Minibinder design against the bacterial putative metal-dependent hydrolase I6N90_07440

This site posed a mixed chemical problem: aromatic and aliphatic surfaces lay among histidines, hydroxyl groups and charged side chains, so a binder had to cover nonpolar patches without stranding polar groups. The 77-residue starting design approached it with two helices and a C-terminal loop. All structures and binding effects here came from computation, not experiment.

Target sequence: MDTMDLRFPIGTFEHSGVIDNEQRQVWIKHIAKLPKQLKEATDGLTEEQLLTPYREGGWNIKQVVHHVADSHMNSYIRFKLALTEENPSIRPYYEDRWAELSDTFDEPIETSIQLLEVLHRRWATLLSMMTEEQFNRTFFHPESKEVVSLCTNLGIYSWHGRHHLAHITSLKERMGW

Starting binder: SESVFDNAGSPERAFYKFMLAKAERRMREQGMSDEDIERAIDELLDQADSLDELWRAFNRAYEESPEIFDLDHADFF

The two are predicted to dock like this:
Amino acid sequence: MDTMDLRFPIGTFEHSGVIDNEQRQVWIKHIAKLPKQLKEATDGLTEEQLLTPYREGGWNIKQVVHHVADSHMNSYIRFKLALTEENPSIRPYYEDRWAELSDTFDEPIETSIQLLEVLHRRWATLLSMMTEEQFNRTFFHPESKEVVSLCTNLGIYSWHGRHHLAHITSLKERMGW
Amino acid sequence: SESVFDNAGSPERAFYKFMLAKAERRMREQGMSDEDIERAIDELLDQADSLDELWRAFNRAYEESPEIFDLDHADFF
């Protein structure tokens, strides 16, 4: 098994062509559906299965689920910052270090799935009501030194949720679970 | 310097710029000097005239230095 297939089971983020309202609606639907997809993908897994890494040296399923919650809380806040301030600088975080904290290991995945259910409900409502002008608003990412539009951020996080979902579903398929 | 990014779409550009920034942070955590980091980034970028080639360069770098280029865990913003 090629380690690149295990690391990026749906490949990298790619988009060619015009980013129009139709494309944004596709990405919004990905955001809206993700919590249910994660719940279904993890339903019935035992603790031993949840502690199985999706690749050698990778996160286990439990870390992946809690990471998605951490990541998407940050992204949701960045949407609000960019909608209410002019090109605000956001605070990067150390996702690898967050994934090693005690709540990642000691909390059941259901806690983060429930968090994602309500977070993504508010997020999808916000996204569905945003205008094109609002999607053109930006934040500054001081680590990459990039000005990032909310349209770009929407596309990236549509991919990010599906990327991590695929870590779980591809592992289940390989293991025959 | 000259950038594989000149023809990249905005979202794809942002995605790969973040990958570079994450690798740079991990190089710094490994104790690399600013000069060595700049050289390593330049060598990576010199391998590519397109985003596809850049992605392949990242994967070659992963085989040599997985602690730096283990980017499937990275939060991309």

Step 1. Changing proline 11 to valine, alanine 74 to methionine and phenylalanine 77 to leucine was predicted to boost binding. In the binder's first helix, Val11 traded the target's Ile19 for Gly155 and Ile156. In the loop, Met74 made only glancing contacts, while Leu77 kept the backbone hydrogen bonds and most neighbours of the phenylalanine. No substitution could be credited alone, and all three entered the current lead.

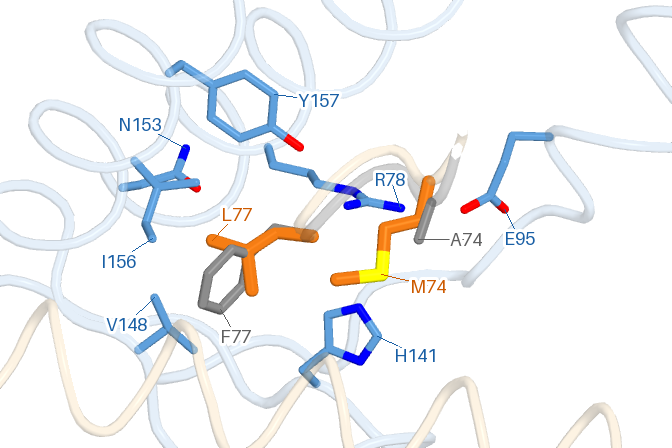
Phenylalanine 77 to leucine and alanine 74 to methionine near the target's Glu95, His141 and Tyr157, with old side chains gray, new ones orange and target residues blue. In every panel, a dashed line is a polar contact in that particular model; the discussion ignores those that don't recur across predictions.

Step 2. Lysine 22 to phenylalanine, in the first helix, left the ranking about level. Salt bridges to the target's Glu95 and Glu143 disappeared, and the ring merely grazed Glu95. New contacts from binder Met19 and Leu71 to target Phe8 may have compensated. The lysine stayed.

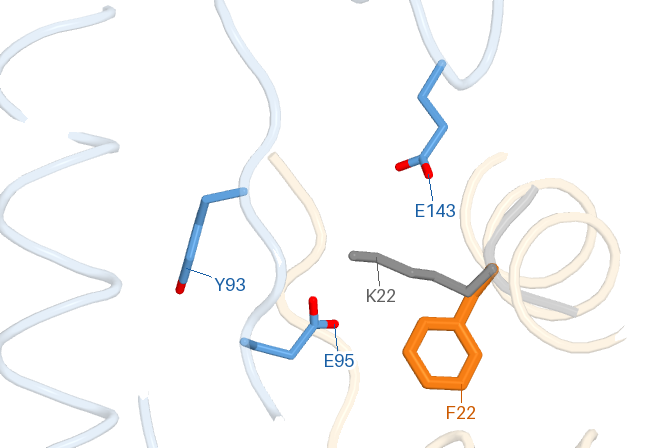
Lysine 22 to phenylalanine, with target Tyr93, Glu95 and Glu143.

Step 3. With arginine 13 to tyrosine, aspartate 72 to glutamate and leucine 77 to glutamine, the design underperformed in silico. Tyr13 replaced a salt bridge to target Glu146 with a hydrogen bond, and Glu72 reproduced the aspartate's contacts. Gln77 left the target's Val148 and Ile156 for polar partners including Ser75 and Arg78. Lost charge pairing or nonpolar contact could have been responsible.

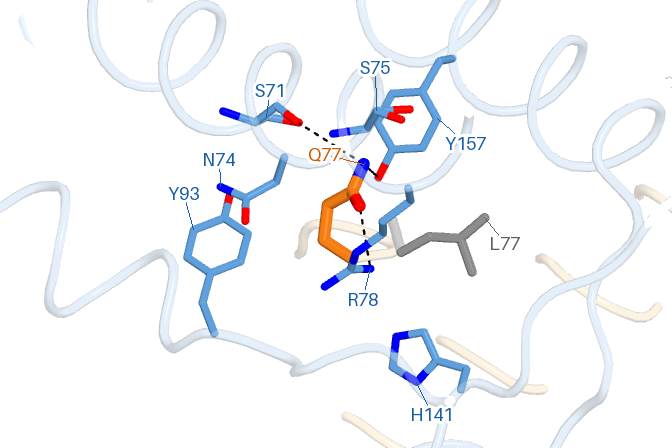
Leucine 77 to glutamine, with target Ser71, Ser75, Arg78 and Tyr157.

Step 4. Tyrosine 16 to glutamate ranked far lower. The tyrosine, in the first helix, had rested against target Thr12 and hydrogen-bonded to it, whereas the shorter, charged glutamate found no lasting partner. Binder Glu12 also lost target Phe13, suggesting that the ring helped seat this part of the helix.

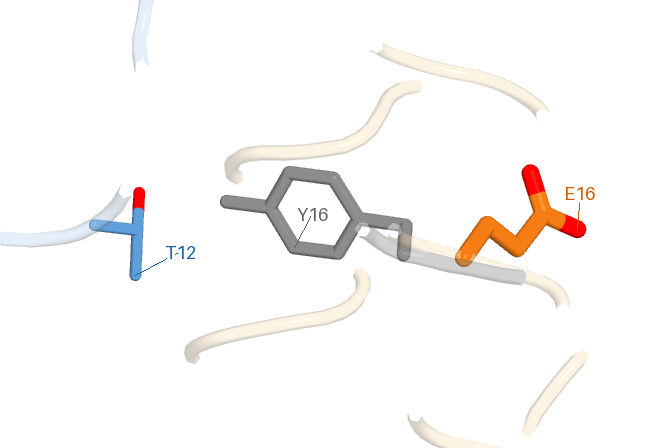
Tyrosine 16 to glutamate, with target Thr12.

Step 5. Aspartate 75 to lysine was predicted to diminish binding. The loop aspartate had hydrogen-bonded to the target's Ser71, Tyr93 and Tyr157, and through its backbone to Glu95. Lysine gave up these bonds for a salt bridge to target Glu143, apparently a poor exchange for a long cation in this spot.

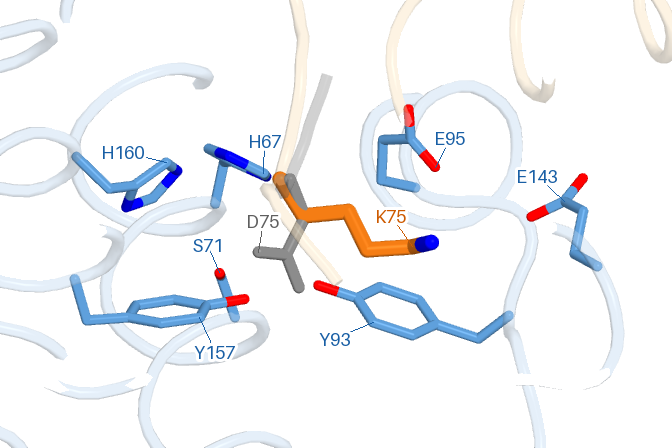
Aspartate 75 to lysine, with target Ser71, Tyr93, Glu95, Glu143 and Tyr157.

Step 6. Together, glutamate 12 to isoleucine, phenylalanine 15 to leucine and arginine 25 to lysine were far inferior by the score. Along the first helix, Ile12 lost a hydrogen bond to the backbone of target His15, and Leu15 no longer reached target Thr12. Lys25 kept target Glu143 but lost Glu95 and the Tyr93 backbone, plausibly because an amine bridges fewer partners than a guanidinium. Binder Tyr16 also lost its hydrogen bond, so the blame could not be apportioned.

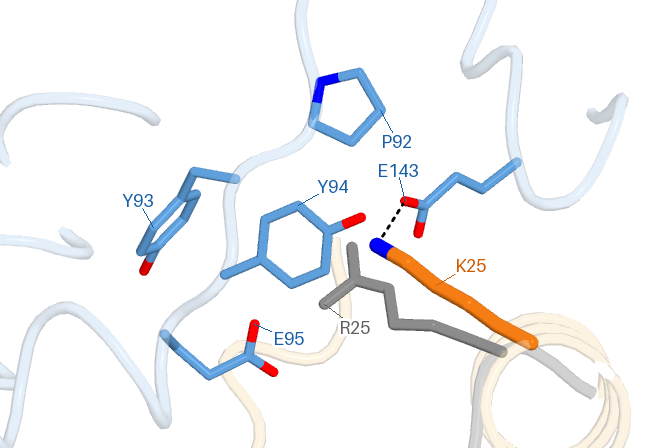
Arginine 25 to lysine, with target Tyr93, Tyr94, Glu95 and Glu143.

Step 7. The combination of valine 11 to threonine, lysine 17 to arginine and arginine 25 to tryptophan ranked lower. Thr11 hydrogen-bonded to target Thr152 but lost Gly155, and Arg17 formed a salt bridge with target Glu146. Trp25 lay against the target's Tyr94 and Arg97 but could not pair with Glu95 or Glu143, a likely though unisolated cost.

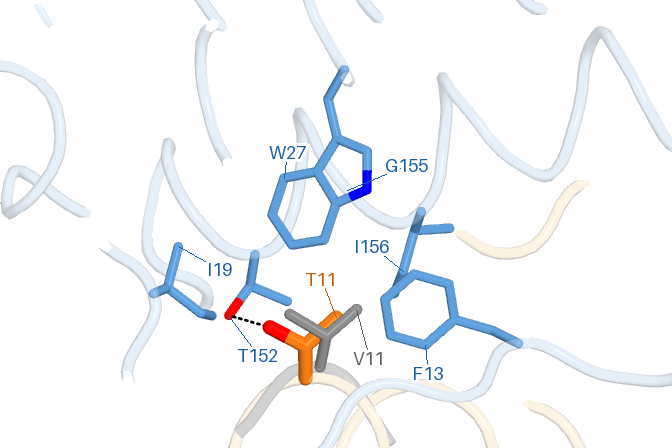
Valine 11 to threonine, with target Phe13, Thr152, Gly155 and Ile156.

Step 8. Aspartate 75 to leucine made little difference in silico and was not kept. Leucine abandoned the aspartate's hydrogen bonds and met the target's Phe8 and Trp159 instead, while binder Phe76 gained target His160. Nonpolar contact seemed to offset the polar losses, implying that the carboxylate was dispensable.

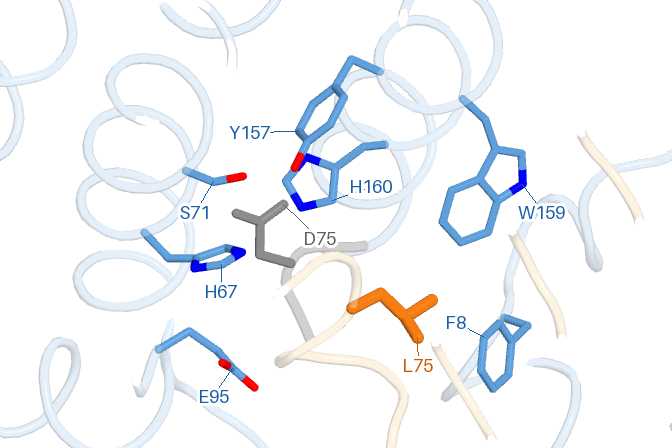
Aspartate 75 to leucine, with target Phe8, Ser71, Tyr157 and Trp159.

Step 9. Valine 11 to phenylalanine underperformed in silico. The ring reached the target's Ile19, Trp27 and Cys151 but left Gly155 and Ile156. Binder Glu12 lost target Phe13, and binder Tyr16 lost its hydrogen bond to target Thr12, so the extra bulk probably displaced the helix.

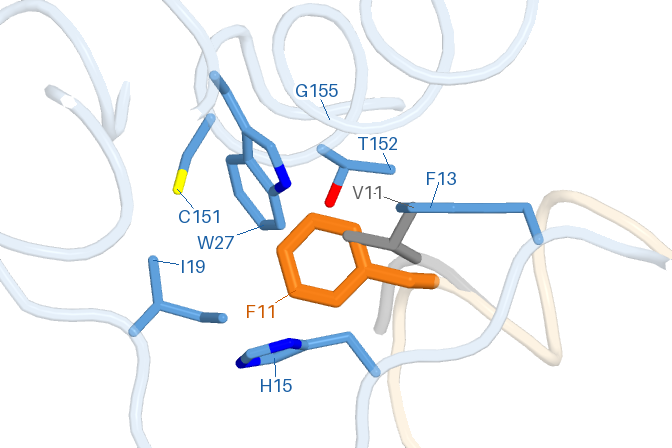
Valine 11 to phenylalanine, with target Phe13, Ile19, Trp27 and Cys151.

Step 10. Methionine 74 to tyrosine ranked about the same. The loop methionine had only brushed the target, while tyrosine leaned on target Glu95. Binder Asp75 came close to that same glutamate, and their like charges may have cancelled any benefit. Methionine was retained.

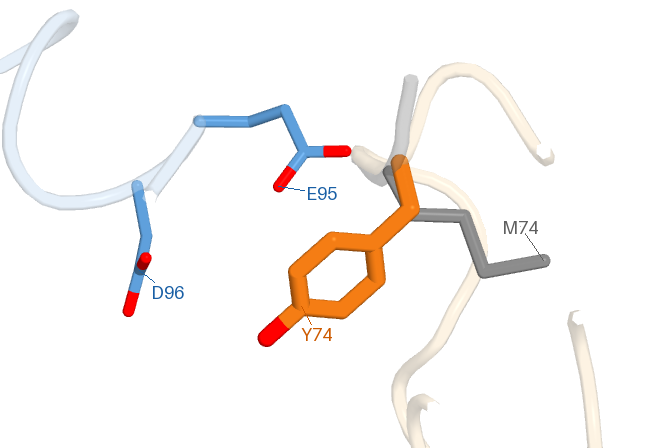
Methionine 74 to tyrosine, with target Glu95 and Asp96.

Step 11. Predicted binding held steady with leucine 71 to methionine. Both loop side chains skimmed target Phe8, and methionine also grazed Arg7. The position appeared too peripheral for this swap to matter, and leucine stayed.

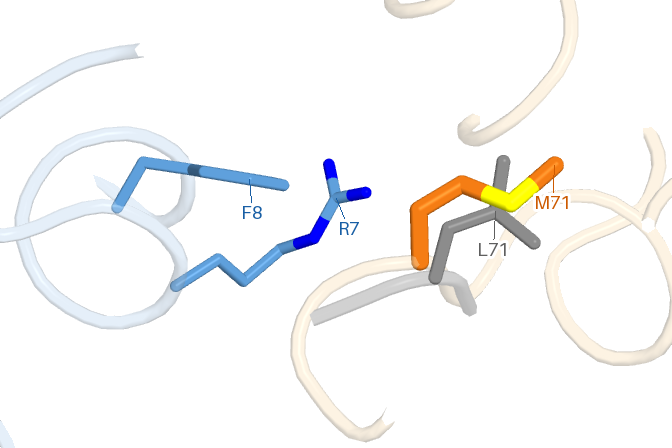
Leucine 71 to methionine, with target Arg7 and Phe8.

Step 12. Aspartate 75 to glycine outperformed the current lead in silico and replaced it. Glycine's backbone alone hydrogen-bonded to the target's Ser71, Tyr93, Glu95 and Tyr157. Next to it, the backbone of binder Met74 gained a bond to target His67, and binder Phe76 reached target His160. Glycine probably let the loop settle closer while removing a negative charge near Glu95. Lysine and leucine had removed that charge too, but had not preserved the hydrogen bonds.

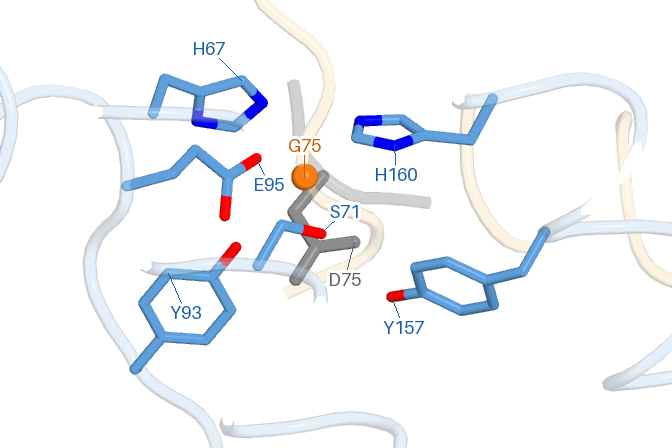
Aspartate 75 to glycine, with target His67, Ser71, Tyr93, Glu95 and Tyr157.

Step 13. Glycine 9 to serine, valine 11 to proline and tryptophan 55 to histidine together left the ranking essentially unchanged. Ser9, just before the first helix, added a hydrogen bond to the backbone of target His15. Pro11 traded the target's Trp27, Gly155 and Ile156 for Ile19, and His55 added target Met4. Gains and losses may have balanced, and none was carried forward.

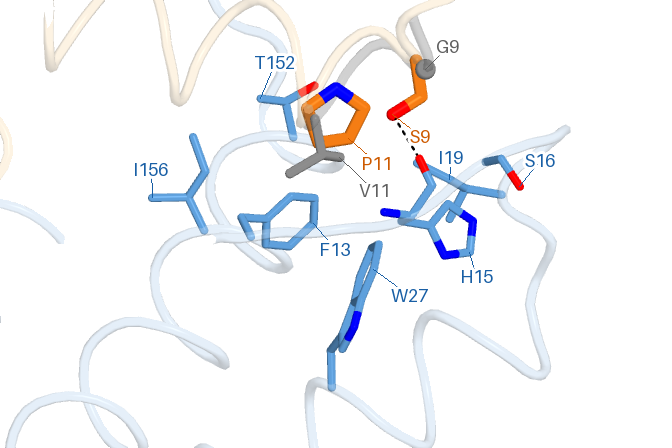
Valine 11 to proline and glycine 9 to serine, with target Phe13, His15, Ile19 and Thr152.

Step 14. Valine 11 to phenylalanine, tyrosine 62 to glutamate and leucine 77 to tryptophan were predicted to diminish binding sharply. Phe11 again came with the loss of binder Tyr16's hydrogen bond, as in step 9. Glu62, in the third helix, gained a salt bridge to target Arg7. Trp77 lost backbone bonds to the target's Arg78, Tyr93 and Glu95, suggesting that bulk at the terminus added to the damage.

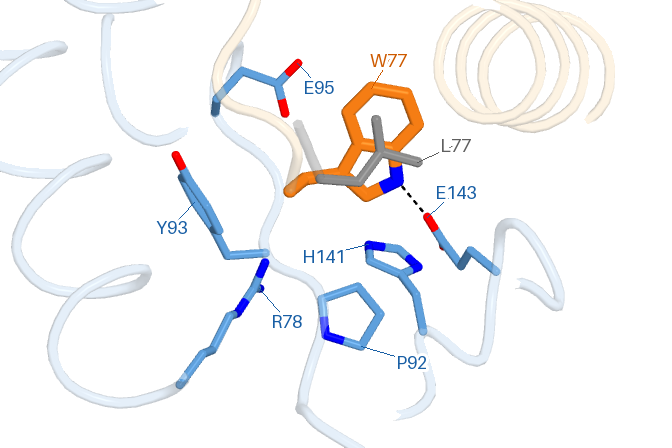
Leucine 77 to tryptophan, with target Arg78, Tyr93, Glu95 and His141.

Step 15. Alone, tryptophan 55 to histidine was on a par with the current lead. The smaller ring, in the third helix, kept target Thr12 and exchanged Phe8 for Met4, so this patch seemed to accept either ring. Tryptophan remained.

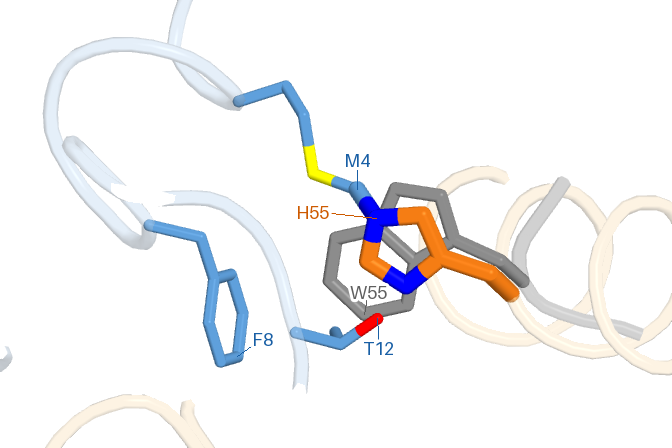
Tryptophan 55 to histidine, with target Met4, Phe8 and Thr12.

Step 16. Methionine 74 to glutamine neither raised nor lowered predicted binding appreciably. Both residues hydrogen-bonded to the target's His67, His160 and His164 through the backbone, which probably explained the tolerance. Methionine stayed.

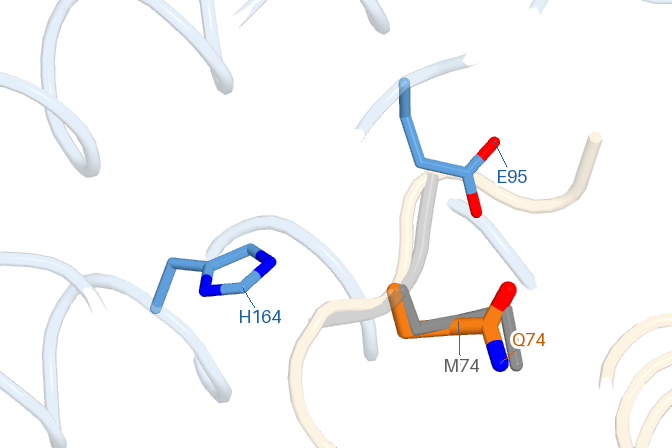
Methionine 74 to glutamine, with target Glu95 and His164.

Step 17. A variant with arginine 13 to glutamate, lysine 17 to leucine and aspartate 70 to tyrosine was inferior by the score. The two helix substitutions removed the salt bridges to target Glu146. In the loop, Tyr70 left target Arg55 for Asp96, and binder His73 lost target Tyr54. Broken charge pairs were a plausible cause, though their separate effects were unresolved.

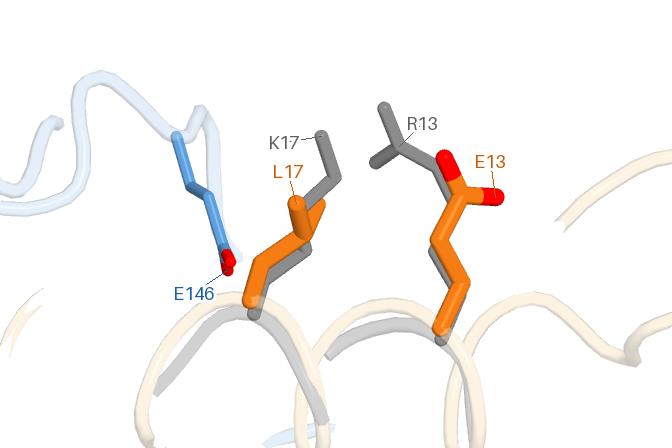
Lysine 17 to leucine and arginine 13 to glutamate, with target Glu146.

The best design was that of step 12, carrying Val11, Met74, Gly75 and Leu77. It ranked far higher than the start, and its interface was predicted with confidence.

Final binder: SESVFDNAGSVERAFYKFMLAKAERRMREQGMSDEDIERAIDELLDQADSLDELWRAFNRAYEESPEIFDLDHMGFL

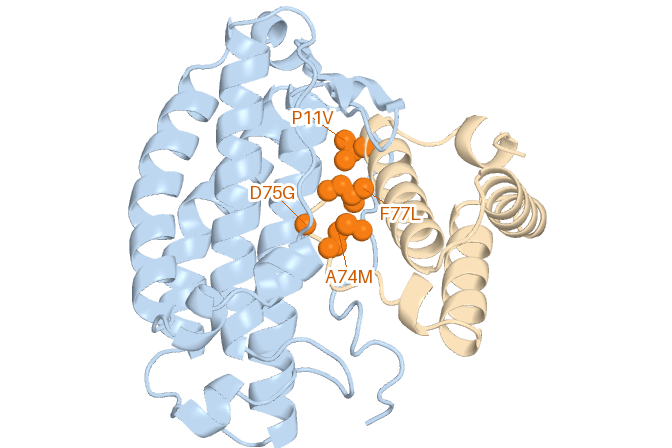
The final complex, with the target pale blue, the binder pale orange and side chains that differ from the start as orange spheres.

Overall, the predictions favored a first helix with a compact nonpolar residue at binder position 11, facing target Phe13 and Thr152, and a hydrogen-bonding aromatic at 16, facing target Thr12. Combined substitutions also supported, less directly, keeping binder Glu12 and Phe15, positive charges at 13 and 17 for target Glu146, and arginine at 25 for target Glu95 and Glu143.

In the loop, the predictions favored backbone hydrogen bonding, with glycine at binder position 75 and, less certainly, a medium-sized nonpolar residue at 77. Binder Asp72 and His73 held the target's Tyr54 region in the final model, while positions 22, 55, 71 and 74 tolerated the alternatives tried. The clearest things to avoid were a bulky ring at 11, glutamate at 16 and lysine at 75, followed by combinations that stripped charge partners from the target's acidic residues.